The target is an OmpA/MotB protein from Marinobacter sp. ELB17, possibly a single domain of it. The site spans helices, an adjoining loop and nearby strand residues, and combines a hydrophobic patch with several arginines.

Target sequence: MLADALKSFPDHLISIQGHSDSRSIAPALQSLYPTNWELSASRAASAVRVLREAGIDPSRMQAVGFADARPLVKEIDTVSRRKNRRIEVLLYPSQFKIKAYRPGGREPAR

The binder is a nanobody, starting from this sequence: EVQLVESGGGLVQAGGSLRLSCVASGIDFGLRVMAWYRQPPGNERDWVATIAFDKTAYADSVKGRFTVSRDNAKNTLYLQMNSLEPEDTATYYCWDYWEEIWGQGTLVTVSS

Structure prediction before any mutation:
């Protein structure tokens, strides 16, 4: 299970990244999601909620939508469009965090 | 490959109710975007209702009478149709937006 795998890396940050194909939003969806930006971002957010329910610490996660801006393949048929319609999960170590300065608090460590 | 199979259609008198089901094959993490359409005899397919993640939307002609829902554990989409009218007579199709596929359809006939 993806959630079980993610629990094995508790010190990693998780970016859940949604991608659409290049189709315009179908009329059936336009009242909910006007563009592929909203749709892909919402799909990523829904995936975060699924992982949270599976026990992943929400402080580790972020949801990102890319619409059709980062295709994996050139879209020539239904199969190629399906490859671009995806959720990507990126893991990176939390040591990339930088301790922020806060007024009235301790100075960030270097 | 994903397949969609509708069921639950039939003959019902005006004012009655039916529940349609659409079973989806394949792997689903609860992230499908799905809809119901209907095609009245001799007419174009018309949008009926959409379910996308935690949101739903309905065509004006069915608001308050129809409810779309799903059971992600069973990979099943539902359409609960209440207060049926003869104008609701159509073949009903489920549709998966991401997979770009339709089911075979299930016929609903509403008699007066």
């Amino acid at each position: 299970m993806l959630a079980d795998a993610l629990k094995s890396f508790p010190d990693h940050l998780i970016s859940i990244q949604g991608h659409s194909d290049s189709r315009s939003i179908a009329p059936a969806l336009q009242s909910l999601y006007p563009t592929n930006w909203e749709l892909s971002a919402s799909r990523a957010a829904s995936a975060v909620r699924v992982l949270r329910e599976a026990g992943i610490d929400p402080s580790r996660m972020q949801a990102v939508g890319f619409a059709d801006a980062r295709p994996l393949v050139k879209e020539i048929d239904t199969v190629s469009r399906r490859k671009n319609r995806r959720i990507e999960v990126l893991l990176y170590p939390s040591q990339f965090k930088i301790k922020a300065y806060r007024p009235g608090g301790r100075e960030p460590a270097r | 490959e994903v397949q969609l199979v509708e069921s639950g259609g039939g003959l019902v008198q005006a004012g009655g109710s039916l529940r349609l089901s659409c079973v989806a094959s394949g792997i689903d993490f609860g992230l499908r975007v799905m809809a119901w359409y209907r095609q009245p005899p001799g007419n174009e397919r018309d949008w009926v209702a959409t379910i996308a993640f935690d949101k739903t939307a309905y065509a004006d002609s069915v608001k308050g009478r129809f409810t779309v829902s799903r059971d992600n554990a069973k990979n099943t989409l539902y359409l609960q149709m209440n207060s049926l009218e003869p104008e609701d007579t159509a073949t009903y199709y489920c549709w998966d937006y991401w997979e770009e596929i339709w089911g075979q359809g299930t016929l609903v006939t509403v008699s007066s």

All structures and changes in binding described here are computer predictions, with nothing measured at the bench. Numbering is sequential along each chain and follows no antibody scheme.

At the start, the binder's CDR1 sets Leu31 against target Ser46 and Ala47. CDR2 covers target Leu32 and Tyr33, with its Phe53 lying along the helix that carries Leu39 and Arg43. In CDR3, Trp95, Tyr97 and Trp98 cover target residues including Ala26, Leu39 and Arg85, while Glu99 and Glu100 pair with target arginines.

Mutant F53R/E100A ranks far lower than the starting design, and its position on the target cannot be reliably predicted. It replaces a ring beside target Arg43 with a like charge and removes the acid bridging to target Arg23, Arg81 and Arg85. Either change could be costly.

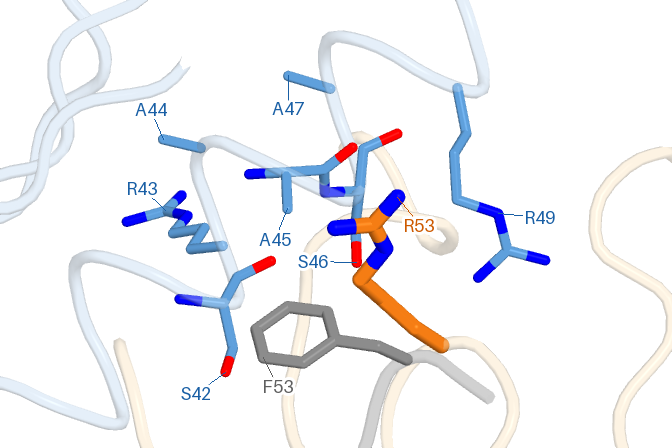
F53R overlaid on the earlier pose, with the old side chain gray, the new one orange and target residues, including Arg43, Ser46 and Arg49, blue. In every panel, a dashed line is a polar contact in that particular model; the text follows the consensus of the predictions, so the two can differ.

F29V/T56I is also predicted to bind far worse, with no dependable placement. The original residues only graze target Val50 and Leu32, respectively, so their contacts do not explain the drop.

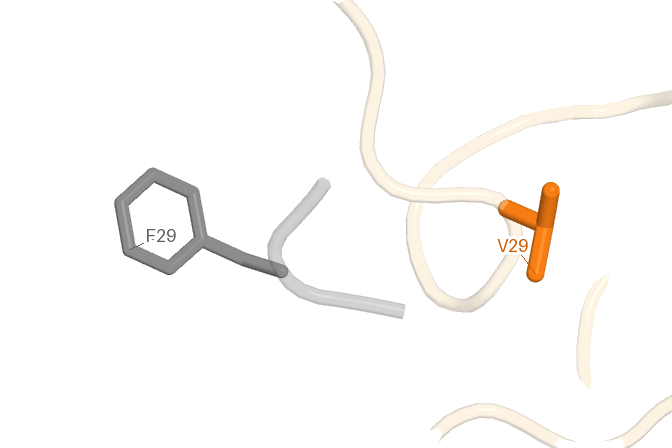
F29V overlaid on the earlier pose, with no target residue near enough to draw.

F53Y/E100D comes out ahead in the prediction and becomes the best design so far. Binder Tyr53 keeps a ring against target Tyr33, Ser42, Arg43 and Ser46, though it leaves Leu39. The shorter Asp100 gives up the glutamate's salt bridges, and binder Asp54 and Tyr97 lose their links to target Arg49 and Arg23, respectively. These losses leave the gain unexplained, although a hydroxyl may suit the ring's partly polar surroundings.

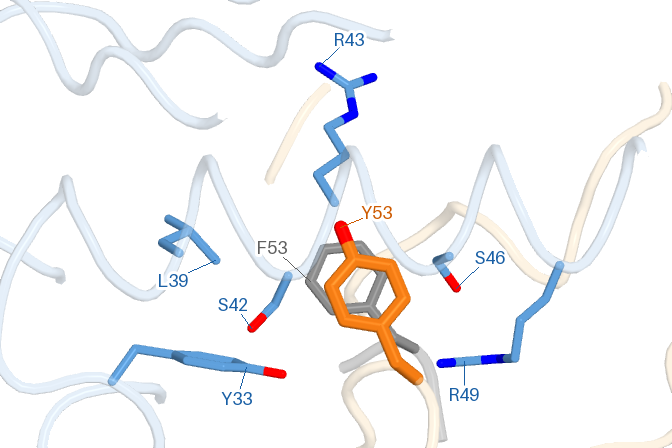
F53Y among target Tyr33, Leu39, Ser42, Arg43 and Ser46.

A57E/E99Y is a far poorer predicted binder than the best design so far, and its placement is uncertain. A charge may be unwelcome where binder Ala57 meets target Leu32, and tyrosine removes an acid beside target Arg82.

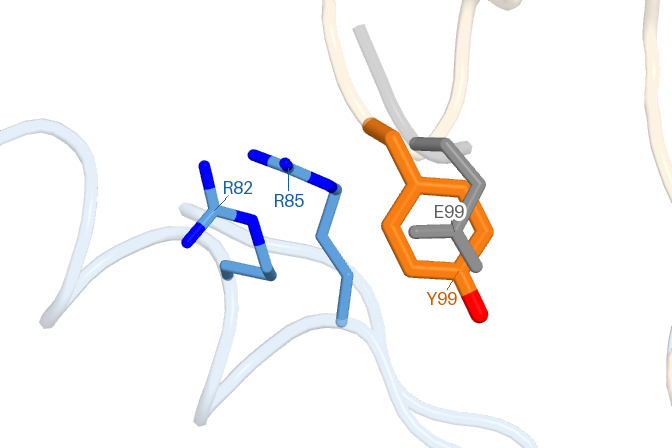
E99Y with target Arg82 and Arg85.

With V33I/A57P, the design ranks lower. Binder residue 33 trades target Leu29 for Arg43, while Pro57 still meets target Leu32. Binder Tyr53 shifts from target Ser42 and Arg43 toward Arg49 and Val50, and Trp98 loses target Leu39. Disturbed aromatic packing may outweigh the restored salt bridge from binder Asp54.

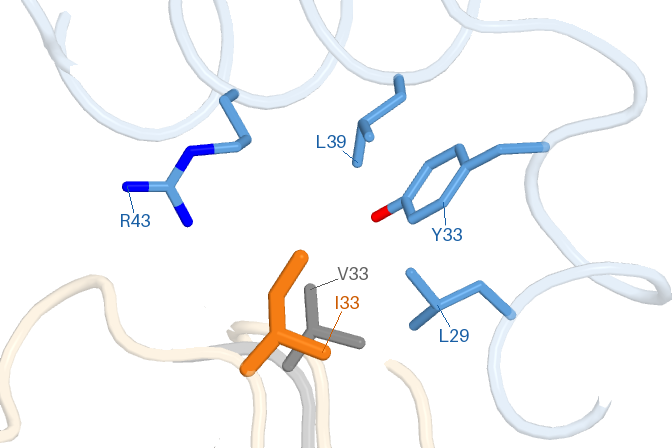
V33I near target Leu29, Tyr33, Leu39 and Arg43.

Mutant T50W/T56I/A57I/E99Q comes out far behind in the prediction, which settles on no clear complex. Binder Thr50 hydrogen-bonds to the backbone of target Ala28, a close fit that tryptophan could disrupt, but the other substitutions may share the blame.

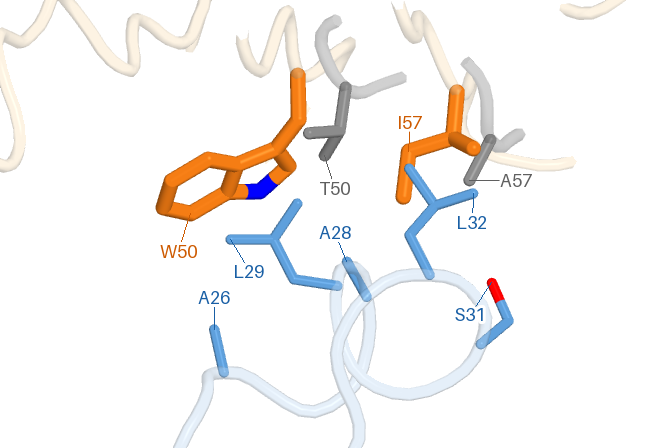
T50W and A57I beside target Ala26, Ala28, Leu29 and Leu32.

G30V/L31I ranks far lower. Binder residue 31 moves from target Ser46 and Ala47 to Val50, and residue 30 exchanges a faint contact with target Ser46 for faint ones with Arg43 and Ile87. Adjacent beta-branched residues may reshape CDR1, as a new contact between binder Phe29 and target Leu2 also suggests.

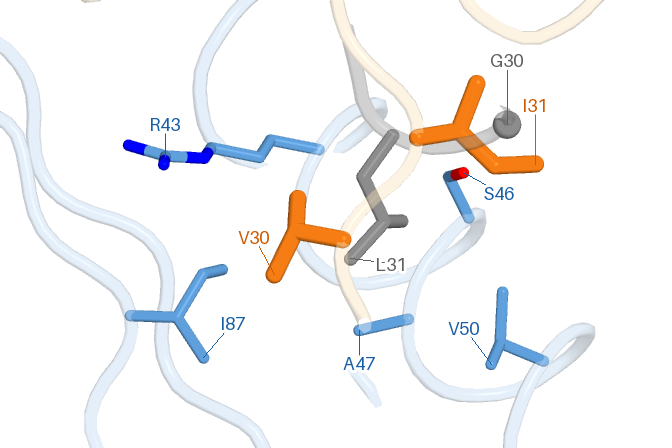
G30V and L31I with target Arg43, Ser46, Ala47, Val50 and Ile87.

T56F/W95L is predicted to bind much worse and cannot be placed with confidence. Binder Trp95 rests against target Leu29, and a leucine may be too small to fill its space. Binder Thr56 only brushes target Leu32, so the effect of a ring there is unclear.

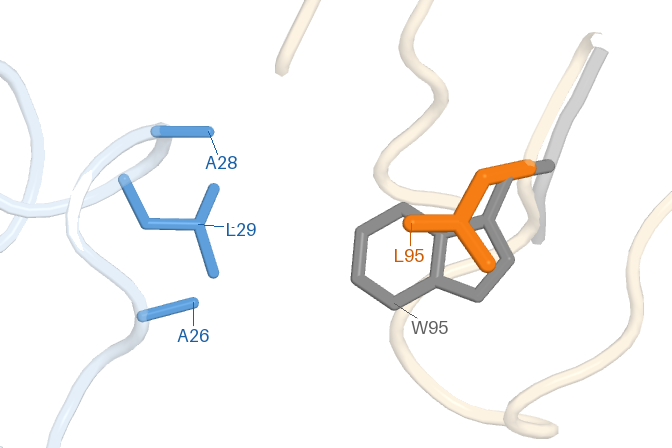
W95L near target Ala26, Ala28 and Leu29.

W98N/E99D makes a much poorer predicted binder, again without a reliable complex. Binder Trp98 spreads across target Ser20, Leu39, Arg43 and Arg85, a surface that small, polar asparagine probably cannot cover. Shortening the acid beside target Arg82 may add to the cost.

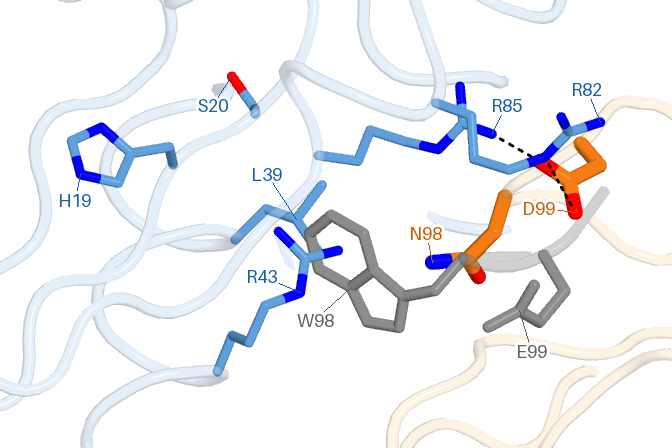
W98N and E99D with target Ser20, Leu39, Arg43, Arg82 and Arg85.

Mutant Y53F/A57S/W98Y/E99D ranks far lower. Binder Phe53 regains target Leu39, Ser57 stays against target Leu32, and Asp99 forms salt bridges with target Arg82 and Arg85. Binder Tyr98 adds a hydrogen bond to target Arg43 but loses Ser20 and Leu39. The new polar contacts apparently do not repay what these substitutions remove, perhaps including the broad tryptophan ring.

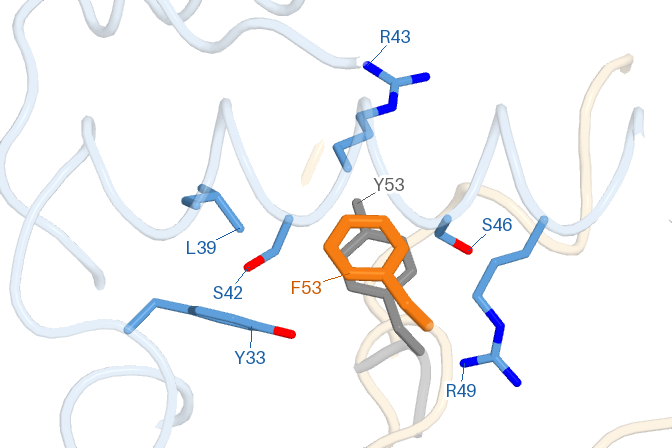
Y53F against target Tyr33, Leu39, Ser42, Arg43 and Ser46.

The prediction puts V33I/Y53H/Y97R/D100N far behind and leaves its docking unresolved. Binder Tyr97 covers the nonpolar target residues Ala26, Leu29 and Leu39, which seem poor partners for arginine. The mutant also shrinks the ring at binder position 53 and loses an acid facing an arginine-rich surface.

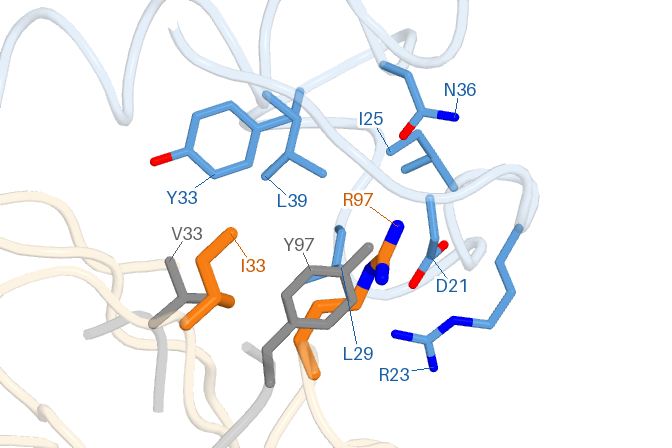
Y97R and V33I near target Arg23, Leu29, Tyr33 and Leu39.

V33A/T56I ranks higher, and both substitutions join the best design so far. Binder Ala33 keeps only a light contact with target Leu29, and Ile56 remains at the fringe of target Leu32. The gains lie elsewhere: the backbone of binder Leu31 hydrogen-bonds to target Arg43, Lys55 bonds to the backbone of target Leu32, and Thr50 settles against target Ala28. A smaller residue 33 may let the binder's loops sit closer, though its effect is not isolated. Since T56I is tolerated here, F29V becomes the likelier cause of that earlier pair's drop.

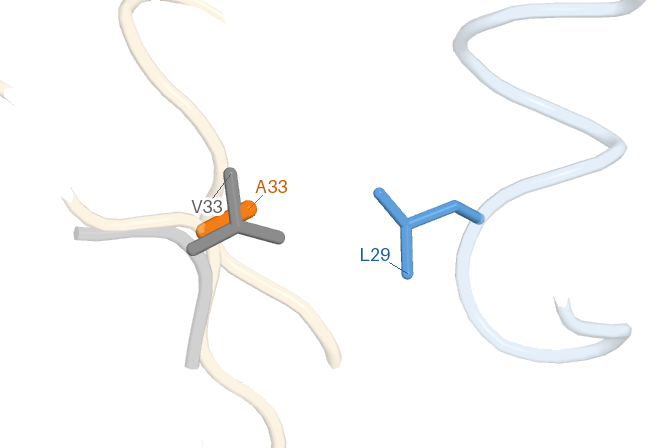
V33A beside target Leu29.

Y53F/E99Q is a poorer predicted binder than this new best design. Binder Phe53 keeps the ring's contacts and adds target Leu39, while Gln99 hydrogen-bonds to target Arg82 without the former salt bridge. Hydrogen bonds from binder Gly30, Leu31 and Lys55 also disappear. The missing hydroxyl, the missing charge or both could be responsible.

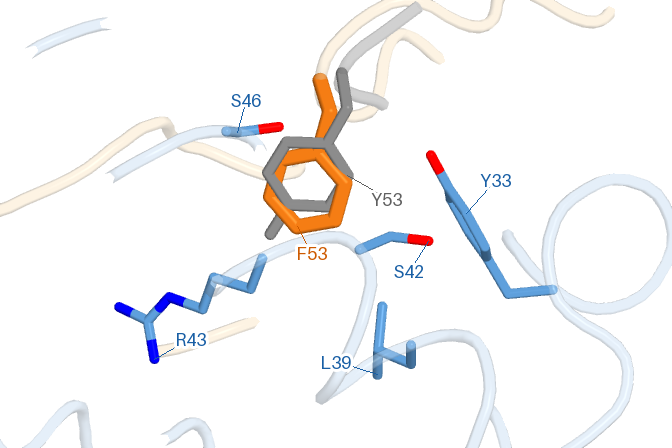
Y53F with target Tyr33, Leu39, Ser42, Arg43 and Ser46.

A52V/Y53M is predicted to bind far worse. Binder Val52 reaches target Leu29 and Leu32 but loses alanine's backbone hydrogen bond to Tyr33, while Met53 meets the same residues as the ring it replaces. Binder Gly30 and Leu31 lose their backbone bonds to the target helix. Despite new salt bridges elsewhere, the bulkier valine or the flexible methionine seems to spoil the fit.

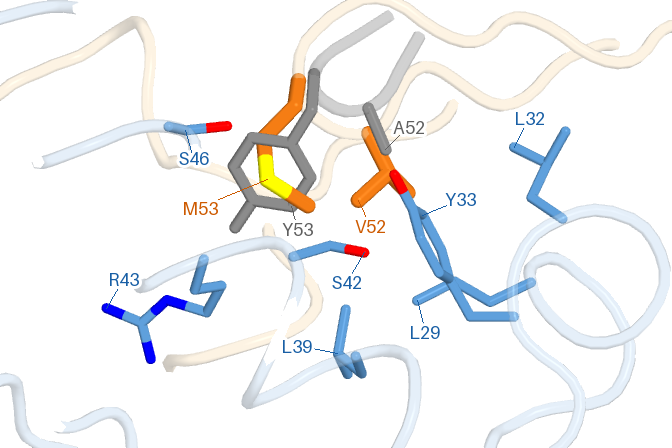
A52V and Y53M among target Leu29, Leu32, Tyr33, Arg43 and Ser46.

T50I/Y53I/Y97G/D100Q ranks far lower and yields no trustworthy complex. The binder loses the hydroxyl facing target Ala28, both interface tyrosines and the charge on Asp100, which now pairs with target Arg23 in the best design so far. Any of these could matter.

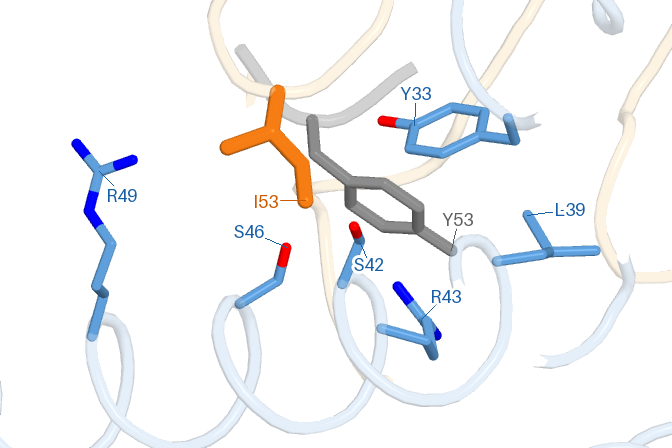
Y53I near target Tyr33, Leu39, Arg43 and Ser46.

Mutant Y53L/Y97N/E99Y/D100N likewise comes out far behind in the prediction, with its placement in doubt. It removes the same rings along with the acids facing target Arg82 and Arg23, plausibly weakening both packing and charge attraction.

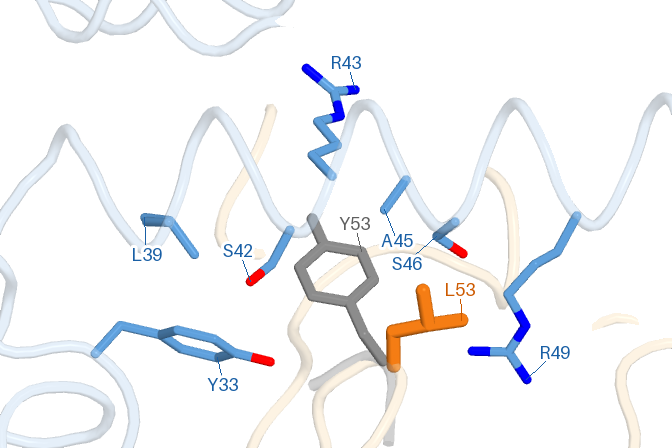
Y53L overlaid on the earlier pose, with target Tyr33, Leu39, Arg43 and Ser46.

D28I/G30E/R32S/M34L is a better predicted binder and is carried forward. Binder Glu30 lies against target Val50, replacing glycine's backbone hydrogen bond to Ser46. Binder Ile28, Ser32 and Leu34 make no lasting contact with the target, so the interface explains little. The substitutions may favor a useful CDR1 shape, or removing an arginine may ease the approach to a positive site.

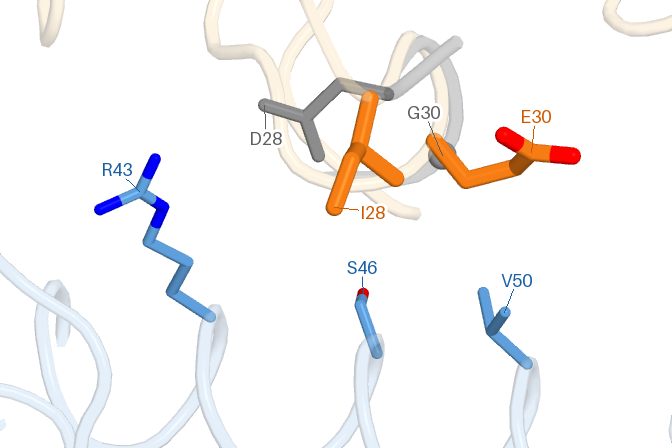
G30E and D28I with target Arg43, Ser46 and Val50.

E30Y/I56V/E99V/D100Y ranks far lower than the best design so far. Binder Tyr30 gains target Ser46 and Ala47 as its neighbor Leu31 loses them, and Val56 stays peripheral. Binder Val99 loses the backbone bond to target Arg82, while Tyr100 leans on target Arg23 and Arg85 with no salt bridge. Displacing Leu31 and removing the CDR3 acids are both plausible costs.

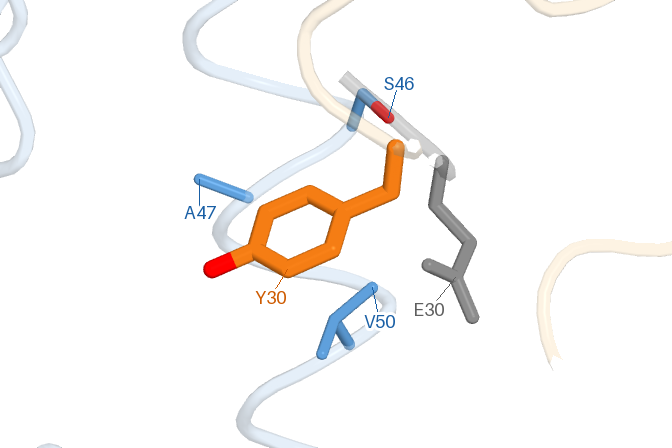
E30Y beside target Ser46, Ala47 and Val50.

K55L/W98F comes out behind in the prediction. Binder Leu55 still lies against target Leu32 and Tyr33 but cannot donate lysine's hydrogen bond to the Leu32 backbone. Binder Phe98 retains most of tryptophan's contacts but misses target Ser20, and Trp95 loses target Leu29. Either substitution may account for the decline.

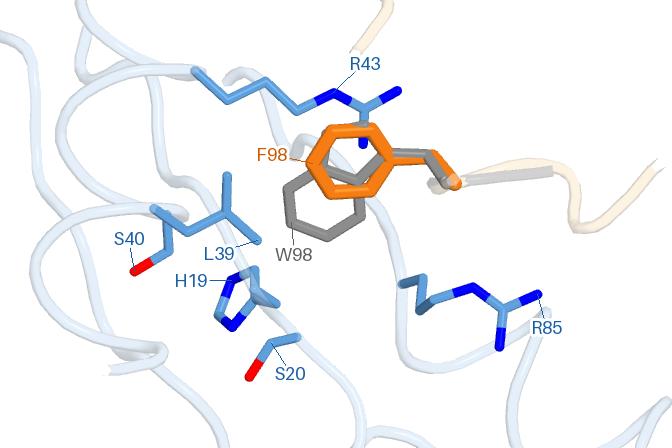
W98F among target Ser20, Leu39, Arg43 and Arg85.

The best design overall is the one produced by D28I/G30E/R32S/M34L, which also carries F53Y/E100D and V33A/T56I. It ranks far higher than the start, and its interface is predicted with confidence.

Final sequence: EVQLVESGGGLVQAGGSLRLSCVASGIIFELSALAWYRQPPGNERDWVATIAYDKIAYADSVKGRFTVSRDNAKNTLYLQMNSLEPEDTATYYCWDYWEDIWGQGTLVTVSS

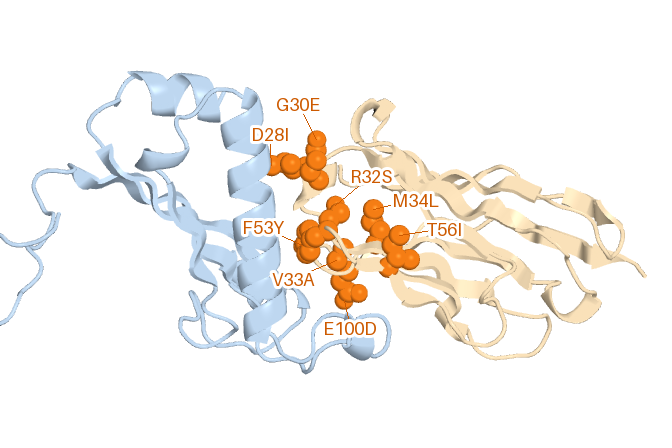
The final complex, with the target pale blue, the binder pale orange and side chains that differ from the start as orange spheres.

Against this target, the predictions favor an aromatic center. Binder Tyr53 lies between target Tyr33 and the Arg43 helix, Trp95 and Tyr97 cover target Ala26 and Leu29, and Trp98 spans target Ser20, Leu39, Arg43 and Arg85. Every mutant that makes one of these positions nonaromatic ranks far lower, and even those with smaller rings at 98 fall behind, although other substitutions always come along.

Around that center, the predictions favor small binder residues at Ala33, Thr50, Ala52 and Ala57, Leu31 against target Ser46 and Ala47, and hydrogen bonds from binder Thr50 and Lys55 to the target backbone. They also favor acids at binder positions 99 and 100, facing target Arg82 and Arg23. The changes to avoid are added bulk at the small positions, loss of the rings or acids, and probably new positive charge near the target's arginines. Extra salt bridges alone are a poor guide, since several lower-ranking mutants gain them, whereas binder positions with little direct contact, especially in CDR1, remain worth varying.